Scientist: The target is a DUF5076 domain-containing protein from Caulobacteraceae.

Target sequence: MKSIGIPPAALEDEKSVEMARVWVARKGLHCVLNIGTYRNSKIREAKAWGVMLADMARHIGDALAAEGFEEDAASALEEVRRAMAQELDAPTSAASGEFRRTKQ

Starting antibody Fv, numbered sequentially along each chain: VH: EVQLVESGGGVVQPGRSLRLSCAASGFTFDDYNMHWVRQAPGKGPEWVAVIFRKSSTSHSADSVKGRFTISRDNSFNTLYLQMNSLGPEDTAVYYCARERDTPLPLGLLGPLDFWGQGTLVTVSS VL: QSVLTQPPSVSGAPGQRVTISCTGSSSNIGGFDLVHWYQQLPGRAPKLLIFDNDDRASGVPDRFSGSKSGTSASLAITGLQTEDEAYYYCQSGYLFRATVVFGGGTKVTVL

A model of the two together, with the target as the first chain:
Amino acid sequence: MKSIGIPPAALEDEKSVEMARVWVARKGLHCVLNIGTYRNSKIREAKAWGVMLADMARHIGDALAAEGFEEDAASALEEVRRAMAQELDAPTSAASGEFRRTKQ
Amino acid sequence: EVQLVESGGGVVQPGRSLRLSCAASGFTFDDYNMHWVRQAPGKGPEWVAVIFRKSSTSHSADSVKGRFTISRDNSFNTLYLQMNSLGPEDTAVYYCARERDTPLPLGLLGPLDFWGQGTLVTVSS
Amino acid sequence: QSVLTQPPSVSGAPGQRVTISCTGSSSNIGGFDLVHWYQQLPGRAPKLLIFDNDDRASGVPDRFSGSKSGTSASLAITGLQTEDEAYYYCQSGYLFRATVVFGGGTKVTVL
């Protein structure tokens, strides 16, 4: 099994929710997304996903700097932002994935 | 009935320390994020710190970071604020407040649905 | 830096409608998804009035209402009464990325 373990904070918080599973497989990105969790919320779900992605980008930047793969976290984050913007504006890969809805 | 009662305020000289307490009753204290909010005379409220439910994890405003420490004792339903290196700018009424639960908050601050009466801290020479 | 801007005061005669605006700075435009409103009577602690943009707290009369559009939120008081004379504060923010902030407050005066 190649899956990454559940974070301790999620194990300790009975109100925690898994929002995504993300795998590189068959040369592409495959995602299972927990869609619909904000349907009874005044928070717009697309914006919540945007916040989650931004937090992941900052965490990636911090981790790359801490491991010495990047000079510092700010430089690492800027490269993540640049690459993301380029792929959103002009997608060159046909990444496929599965989307799952949360039963409510 | 939800009740929050602050204590420990008083007059102190600059540079000194003070510890505030907030006794909670009428709800399951351990289930809620708890806050300190202060209000200087004639001014609006200023958020000071939060400590998360069932946790020692906390965050503080930049204006008090490194000087103030929020903590909680869930066995005695008590919230604390340790205030070190006090200056005149820390003069305020200090309120204990409970955060209403917000599902899937992603760091979003929820509403503070119950507040104590406050305890006055005066820093003067 | 995040700052919520409110008018310093508004006034109205009994029975009239008043509104109080709460506007985010350009640096946090669209960053505050939920806005909460508090009433503070003289000499008292703030009391939750409206939460999550437009939900009334328990015991709050329906003449109080809230709304949010884009980077601005509004509290409306219809049928203004003398006991509504108080300070009103908006509040929003994120703990980890933006400062948790209260607006500077609006004094409502009943003429």

All structures and binding outcomes here are computed predictions, not measurements.

What does VL D33Y do?

Colleague: It is predicted to weaken binding. In CDR-L1, D33 lies against the target's K47 and forms a salt bridge with it. Tyrosine lacks the negative charge, which probably explains the loss, although this design has no reliable pose to inspect.

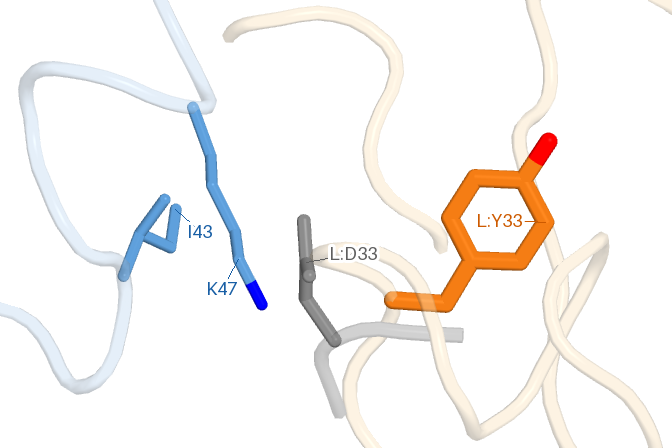
VL D33Y near target I43 and K47, with the old side chain gray, the new one orange and target residues blue. Dashes in these pictures mark polar contacts in a single prediction; the discussion ignores those that don't recur across predictions.

Scientist: What about VH L104V + VL L34G + VL D52G?

Colleague: That design ranks far lower. VH L104, in CDR-H3, rests against target V17, T37 and Y38, with a backbone hydrogen bond to Y38. VL L34 covers target I43, and VL D52 has a backbone hydrogen bond with target K42. Smaller side chains may give up hydrophobic contact, but the new pose is uncertain and no change is isolated.

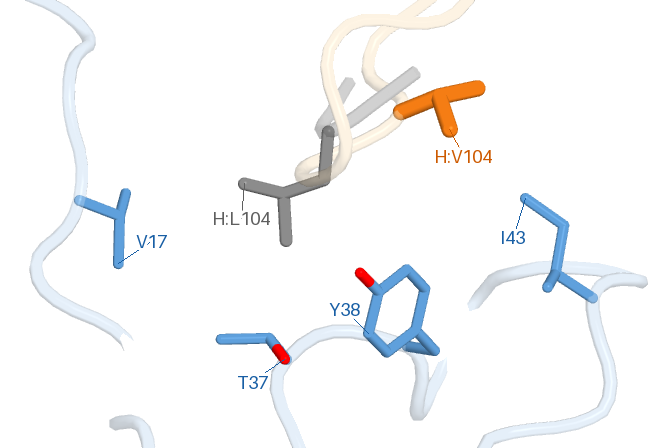
VH L104V with target V17, T37, Y38 and I43.

Scientist: And VL G30Y + L34V + D54S?

Colleague: Predicted binding is greatly reduced, and the placement is unclear. G30 makes a backbone hydrogen bond with target K47. Valine shortens the side chain that meets target I43, and serine cannot keep D54's salt bridge to target K42. Any of these could contribute.

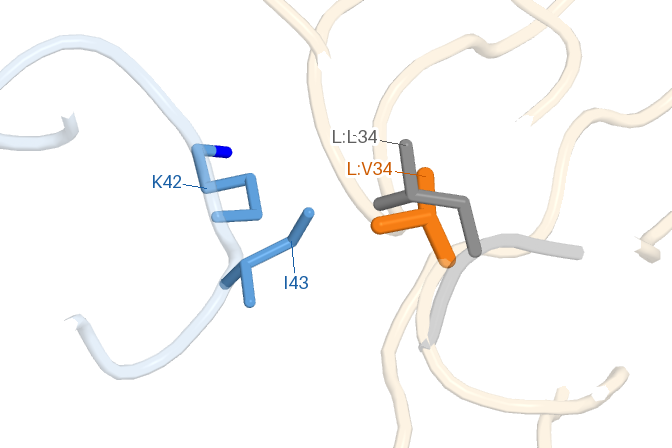
VL L34V beside target K42 and I43.

Scientist: How does VH R53S + VH K54T + VL D33R fare?

Colleague: It is a much poorer predicted binder, with no dependable pose. In CDR-H2, R53 pairs with target D13 and E14, and K54 with E14. Both positive charges disappear, while VL R33 would bring a like charge toward target K47. Charge complementarity plausibly suffers on both chains.

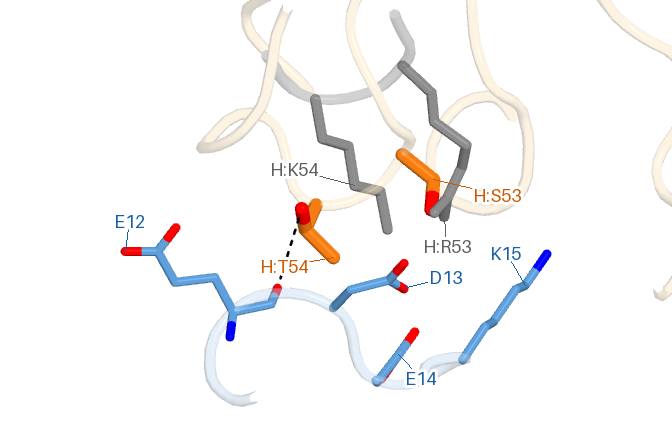
VH R53S + K54T with target E12, D13, E14 and K15.

Scientist: What happens with VH R53Y + VH L104P + VL D33F?

Colleague: It is far less likely to bind, by the model. The salt bridges of VH R53 and VL D33 are forfeited, and proline constrains the backbone where VH L104 hydrogen-bonds to target Y38. Without a trustworthy structure, the effects can't be separated.

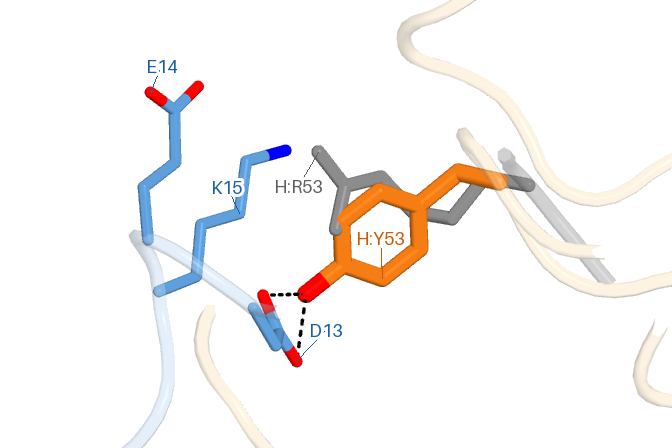
VH R53Y beside target D13, E14 and K15.

Scientist: And VL G31Y + D52N + D54F?

Colleague: This ranks lower. G31 only grazes target K47, while D52 and D54, in CDR-L2, engage target K42. Neutralizing these aspartates may make the loop less attractive to that lysine, though the new contacts are unresolved.

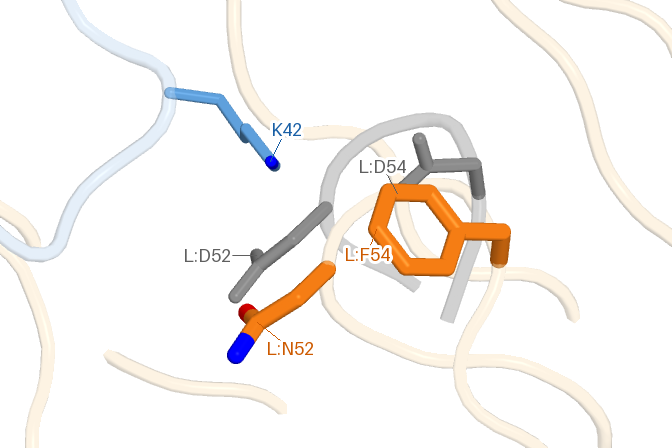
VL D52N + D54F near target K42.

Scientist: What about VH R53D + VL D52P?

Colleague: It is predicted to weaken binding sharply, and no clear pose emerges. An aspartate at VH 53 would face the target's acidic D13 and E14, inviting repulsion. Proline at VL 52 could also distort the loop that hydrogen-bonds to target K42.

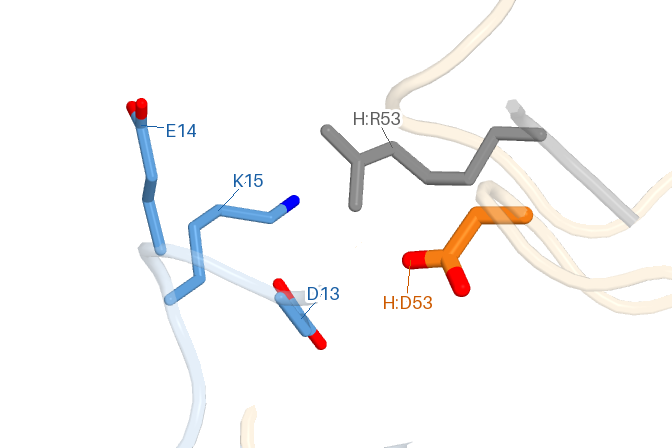
VH R53D with target D13, E14 and K15.

Scientist: What does VH L106P do?

Colleague: Predicted binding is improved, so this becomes the parent sequence. L106 touches target A48 and M52, whereas P106, in a shifted pose, sits against target Y38 and makes a backbone hydrogen bond with it. VH P105 gains contact with target Y38 and I43, and VH T57 hydrogen-bonds to target E12. In exchange, VH R53 loses target D13, and VH L104 leaves target V17 and T37. Proline's rigid ring may favor a CDR-H3 shape that fits around Y38.

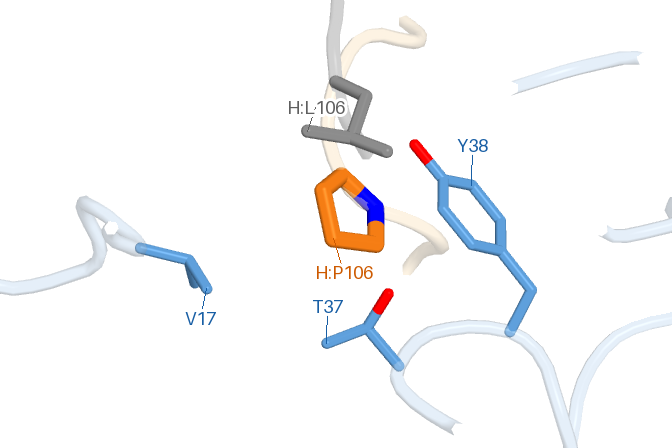
VH L106P with target V17, T37 and Y38, the old binder laid onto the new pose.

Scientist: How about VH L108Y + VL F32W + VL D33P?

Colleague: It ranks far below the parent sequence and can't be placed reliably. VH L108 and VL D33 both touch target I43, while VL F32 has no consistent contact. Tyrosine may crowd I43, and proline removes the salt bridge to target K47.

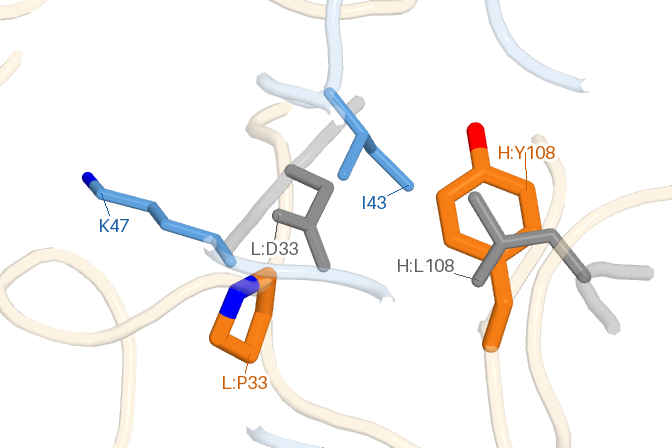
VH L108Y + VL D33P near target I43 and K47.

Scientist: And VH P105S + VL D52I?

Colleague: The design is much less likely to bind, by the model, and its pose is doubtful. VH P105 nestles against target Y38, S41 and I43, and serine offers less nonpolar surface. Isoleucine removes an acidic group near target K42. Either might matter.

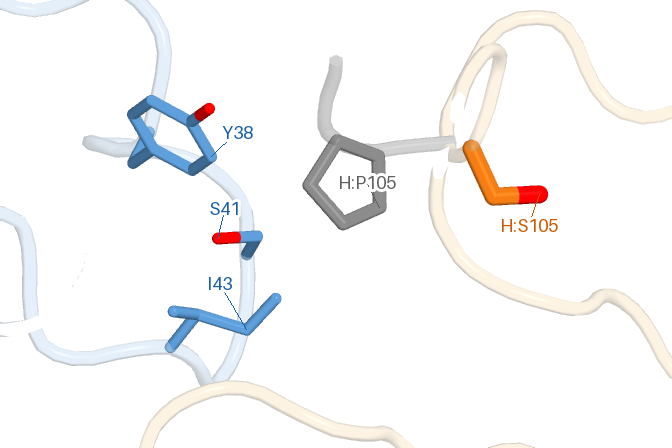
VH P105S with target Y38, S41 and I43, the variant laid onto the earlier design's pose.

Scientist: What comes of VH P103D + VL A98P?

Colleague: It is a better predicted binder, and both changes enter the parent sequence. VH P103 has no lasting target contact, but D103 forms a salt bridge with target K15. VL 98 makes no stable contact before or after. The new charge pair is the visible explanation, though the proline could help indirectly.

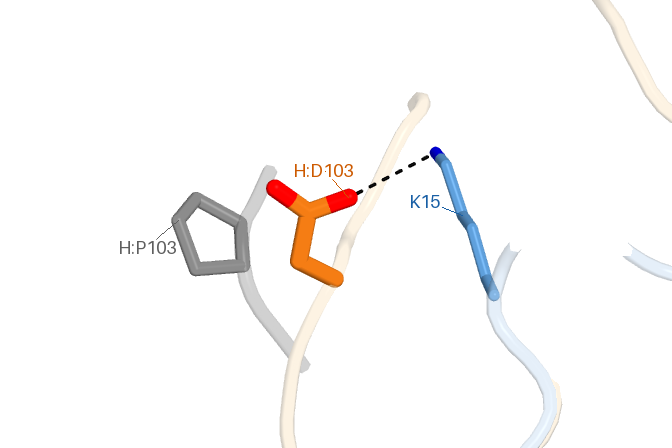
VH P103D beside target K15.

Scientist: What about VH P106S + VL F96L?

Colleague: Predicted binding is reduced. VH P106 lies against target T37 and Y38, hydrogen-bonding to Y38 through the backbone, but serine merely brushes target D13. VH P105 slips from target Y38 and I43 to T37, and VH L104 picks up target S41. VL L96 keeps the phenylalanine's contacts with target V51 and M52, so the rearranged CDR-H3 seems the likelier cause.

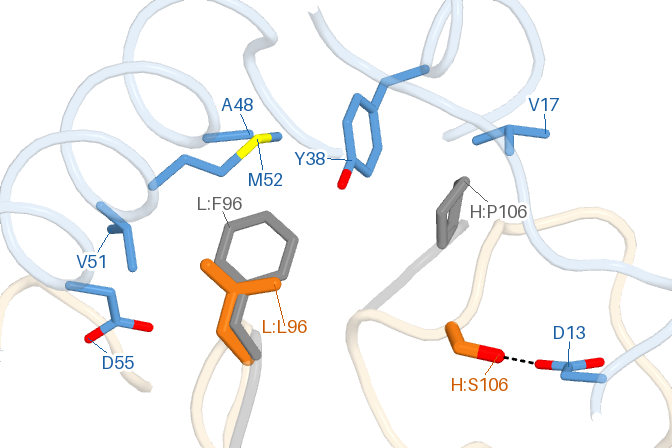
VH P106S + VL F96L with target D13, V17, Y38, A48, V51, M52 and D55.

Scientist: And VH D101Q + VL D55Y?

Colleague: That ranks lower. VH D101 pairs with target K15, while glutamine finds no regular partner. At VL 55, tyrosine still touches target K42, but the salt bridge is gone. These lysines appear to prefer acidic partners, though the changes aren't tested separately.

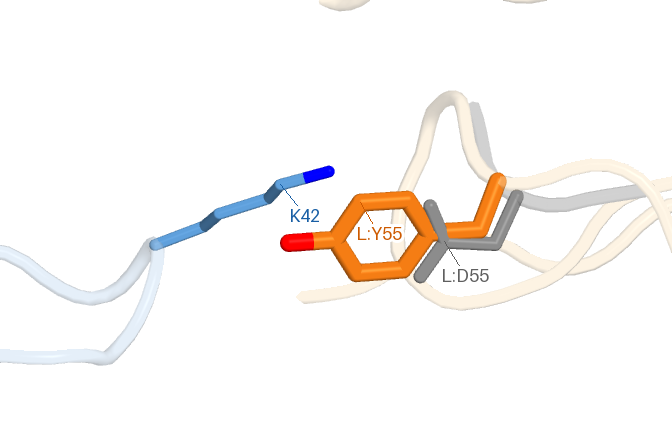
VL D55Y beside target K42.

Scientist: How does VH R53Y + VH P105R + VL G30R fare?

Colleague: It is predicted to strengthen binding and becomes the parent sequence. VH R53 pairs with target E14 but sits near the like-charged K15. Tyrosine avoids that repulsion, lies along target D13, E14 and K15, and hydrogen-bonds to D13 and the backbone of K15. VL G30 scarcely reaches target K47 and V51, whereas arginine rests on V51 and forms a salt bridge with target D55, despite the target's R58 nearby.

These gains may outweigh the losses: VH R105 gives up the proline's contact with target Y38 and only skims I43, and VL D33 also loses I43. No single change can take the credit. VH R53Y also appears in an earlier design that ranks far lower, so the accompanying changes or the parent sequence evidently matter.

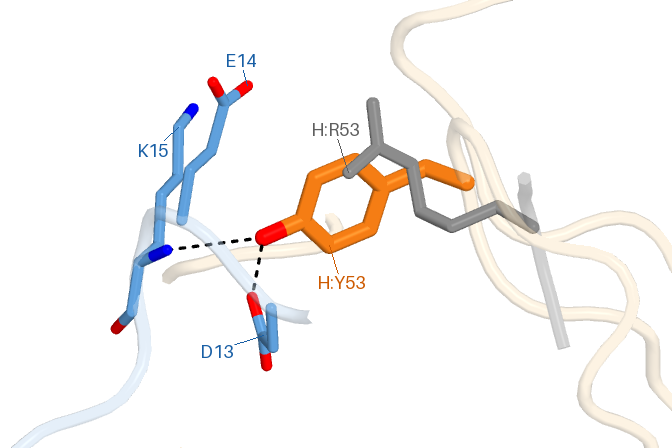
VH R53Y with target D13, E14 and K15.

Scientist: What does VL L95I do?

Colleague: Predicted binding is essentially unchanged, and the parent sequence keeps leucine. Either side chain, in CDR-L3, meets target A48 and V51, as suits similar hydrophobic residues. VL R97 gains a salt bridge with target D55, without evident benefit.

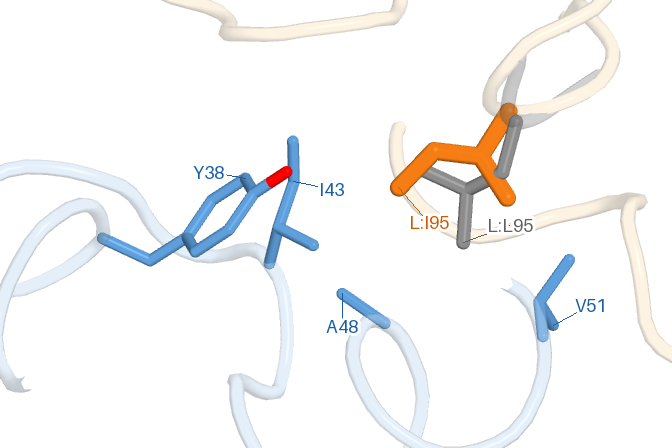
VL L95I with target Y38, I43, A48 and V51.

Scientist: Which design is best overall?

Colleague: The one carrying VH R53Y + P103D + P105R + L106P and VL G30R + A98P. It ranks far higher than the start, with moderate confidence in its predicted interface.

Its sequence: VH: EVQLVESGGGVVQPGRSLRLSCAASGFTFDDYNMHWVRQAPGKGPEWVAVIFYKSSTSHSADSVKGRFTISRDNSFNTLYLQMNSLGPEDTAVYYCARERDTDLRPGLLGPLDFWGQGTLVTVSS VL: QSVLTQPPSVSGAPGQRVTISCTGSSSNIRGFDLVHWYQQLPGRAPKLLIFDNDDRASGVPDRFSGSKSGTSASLAITGLQTEDEAYYYCQSGYLFRPTVVFGGGTKVTVL

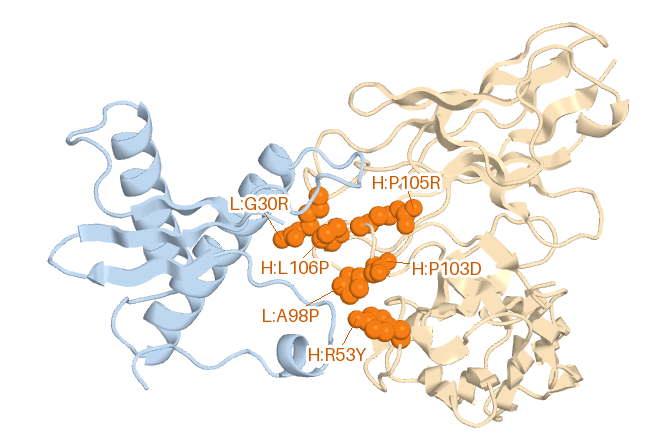
The whole final complex, with the target pale blue, the binder pale orange and side chains that differ from the start as orange spheres.

Scientist: What does this target want from a binder?

Colleague: The predictions favor acidic partners for its lysines: VH D103 for K15, VL D33 for K47, and VL D54 and D55 for K42, which also has a backbone hydrogen bond with VL D52. Along the target's E12 to K15 loop, they favor VH Y53 for close contact and hydrogen bonding, VH K54 for its positive charge, and the hydroxyls of VH S55 and T57. VL R30 complements the target's D55.

They also favor proline at VH 106, against target T37 and Y38, and nonpolar side chains nearby: VH L108 and VL L34 on target I43, VL L95 or isoleucine on A48 and V51, and VL F96 on A48, V51 and M52.

The predictions argue against removing the acids at VL 33, 52, 54 and 55, shrinking VL L34, or placing like charges opposite target K47 or D13 and E14. Most of those warnings come from combined changes, so they are less certain for any one position.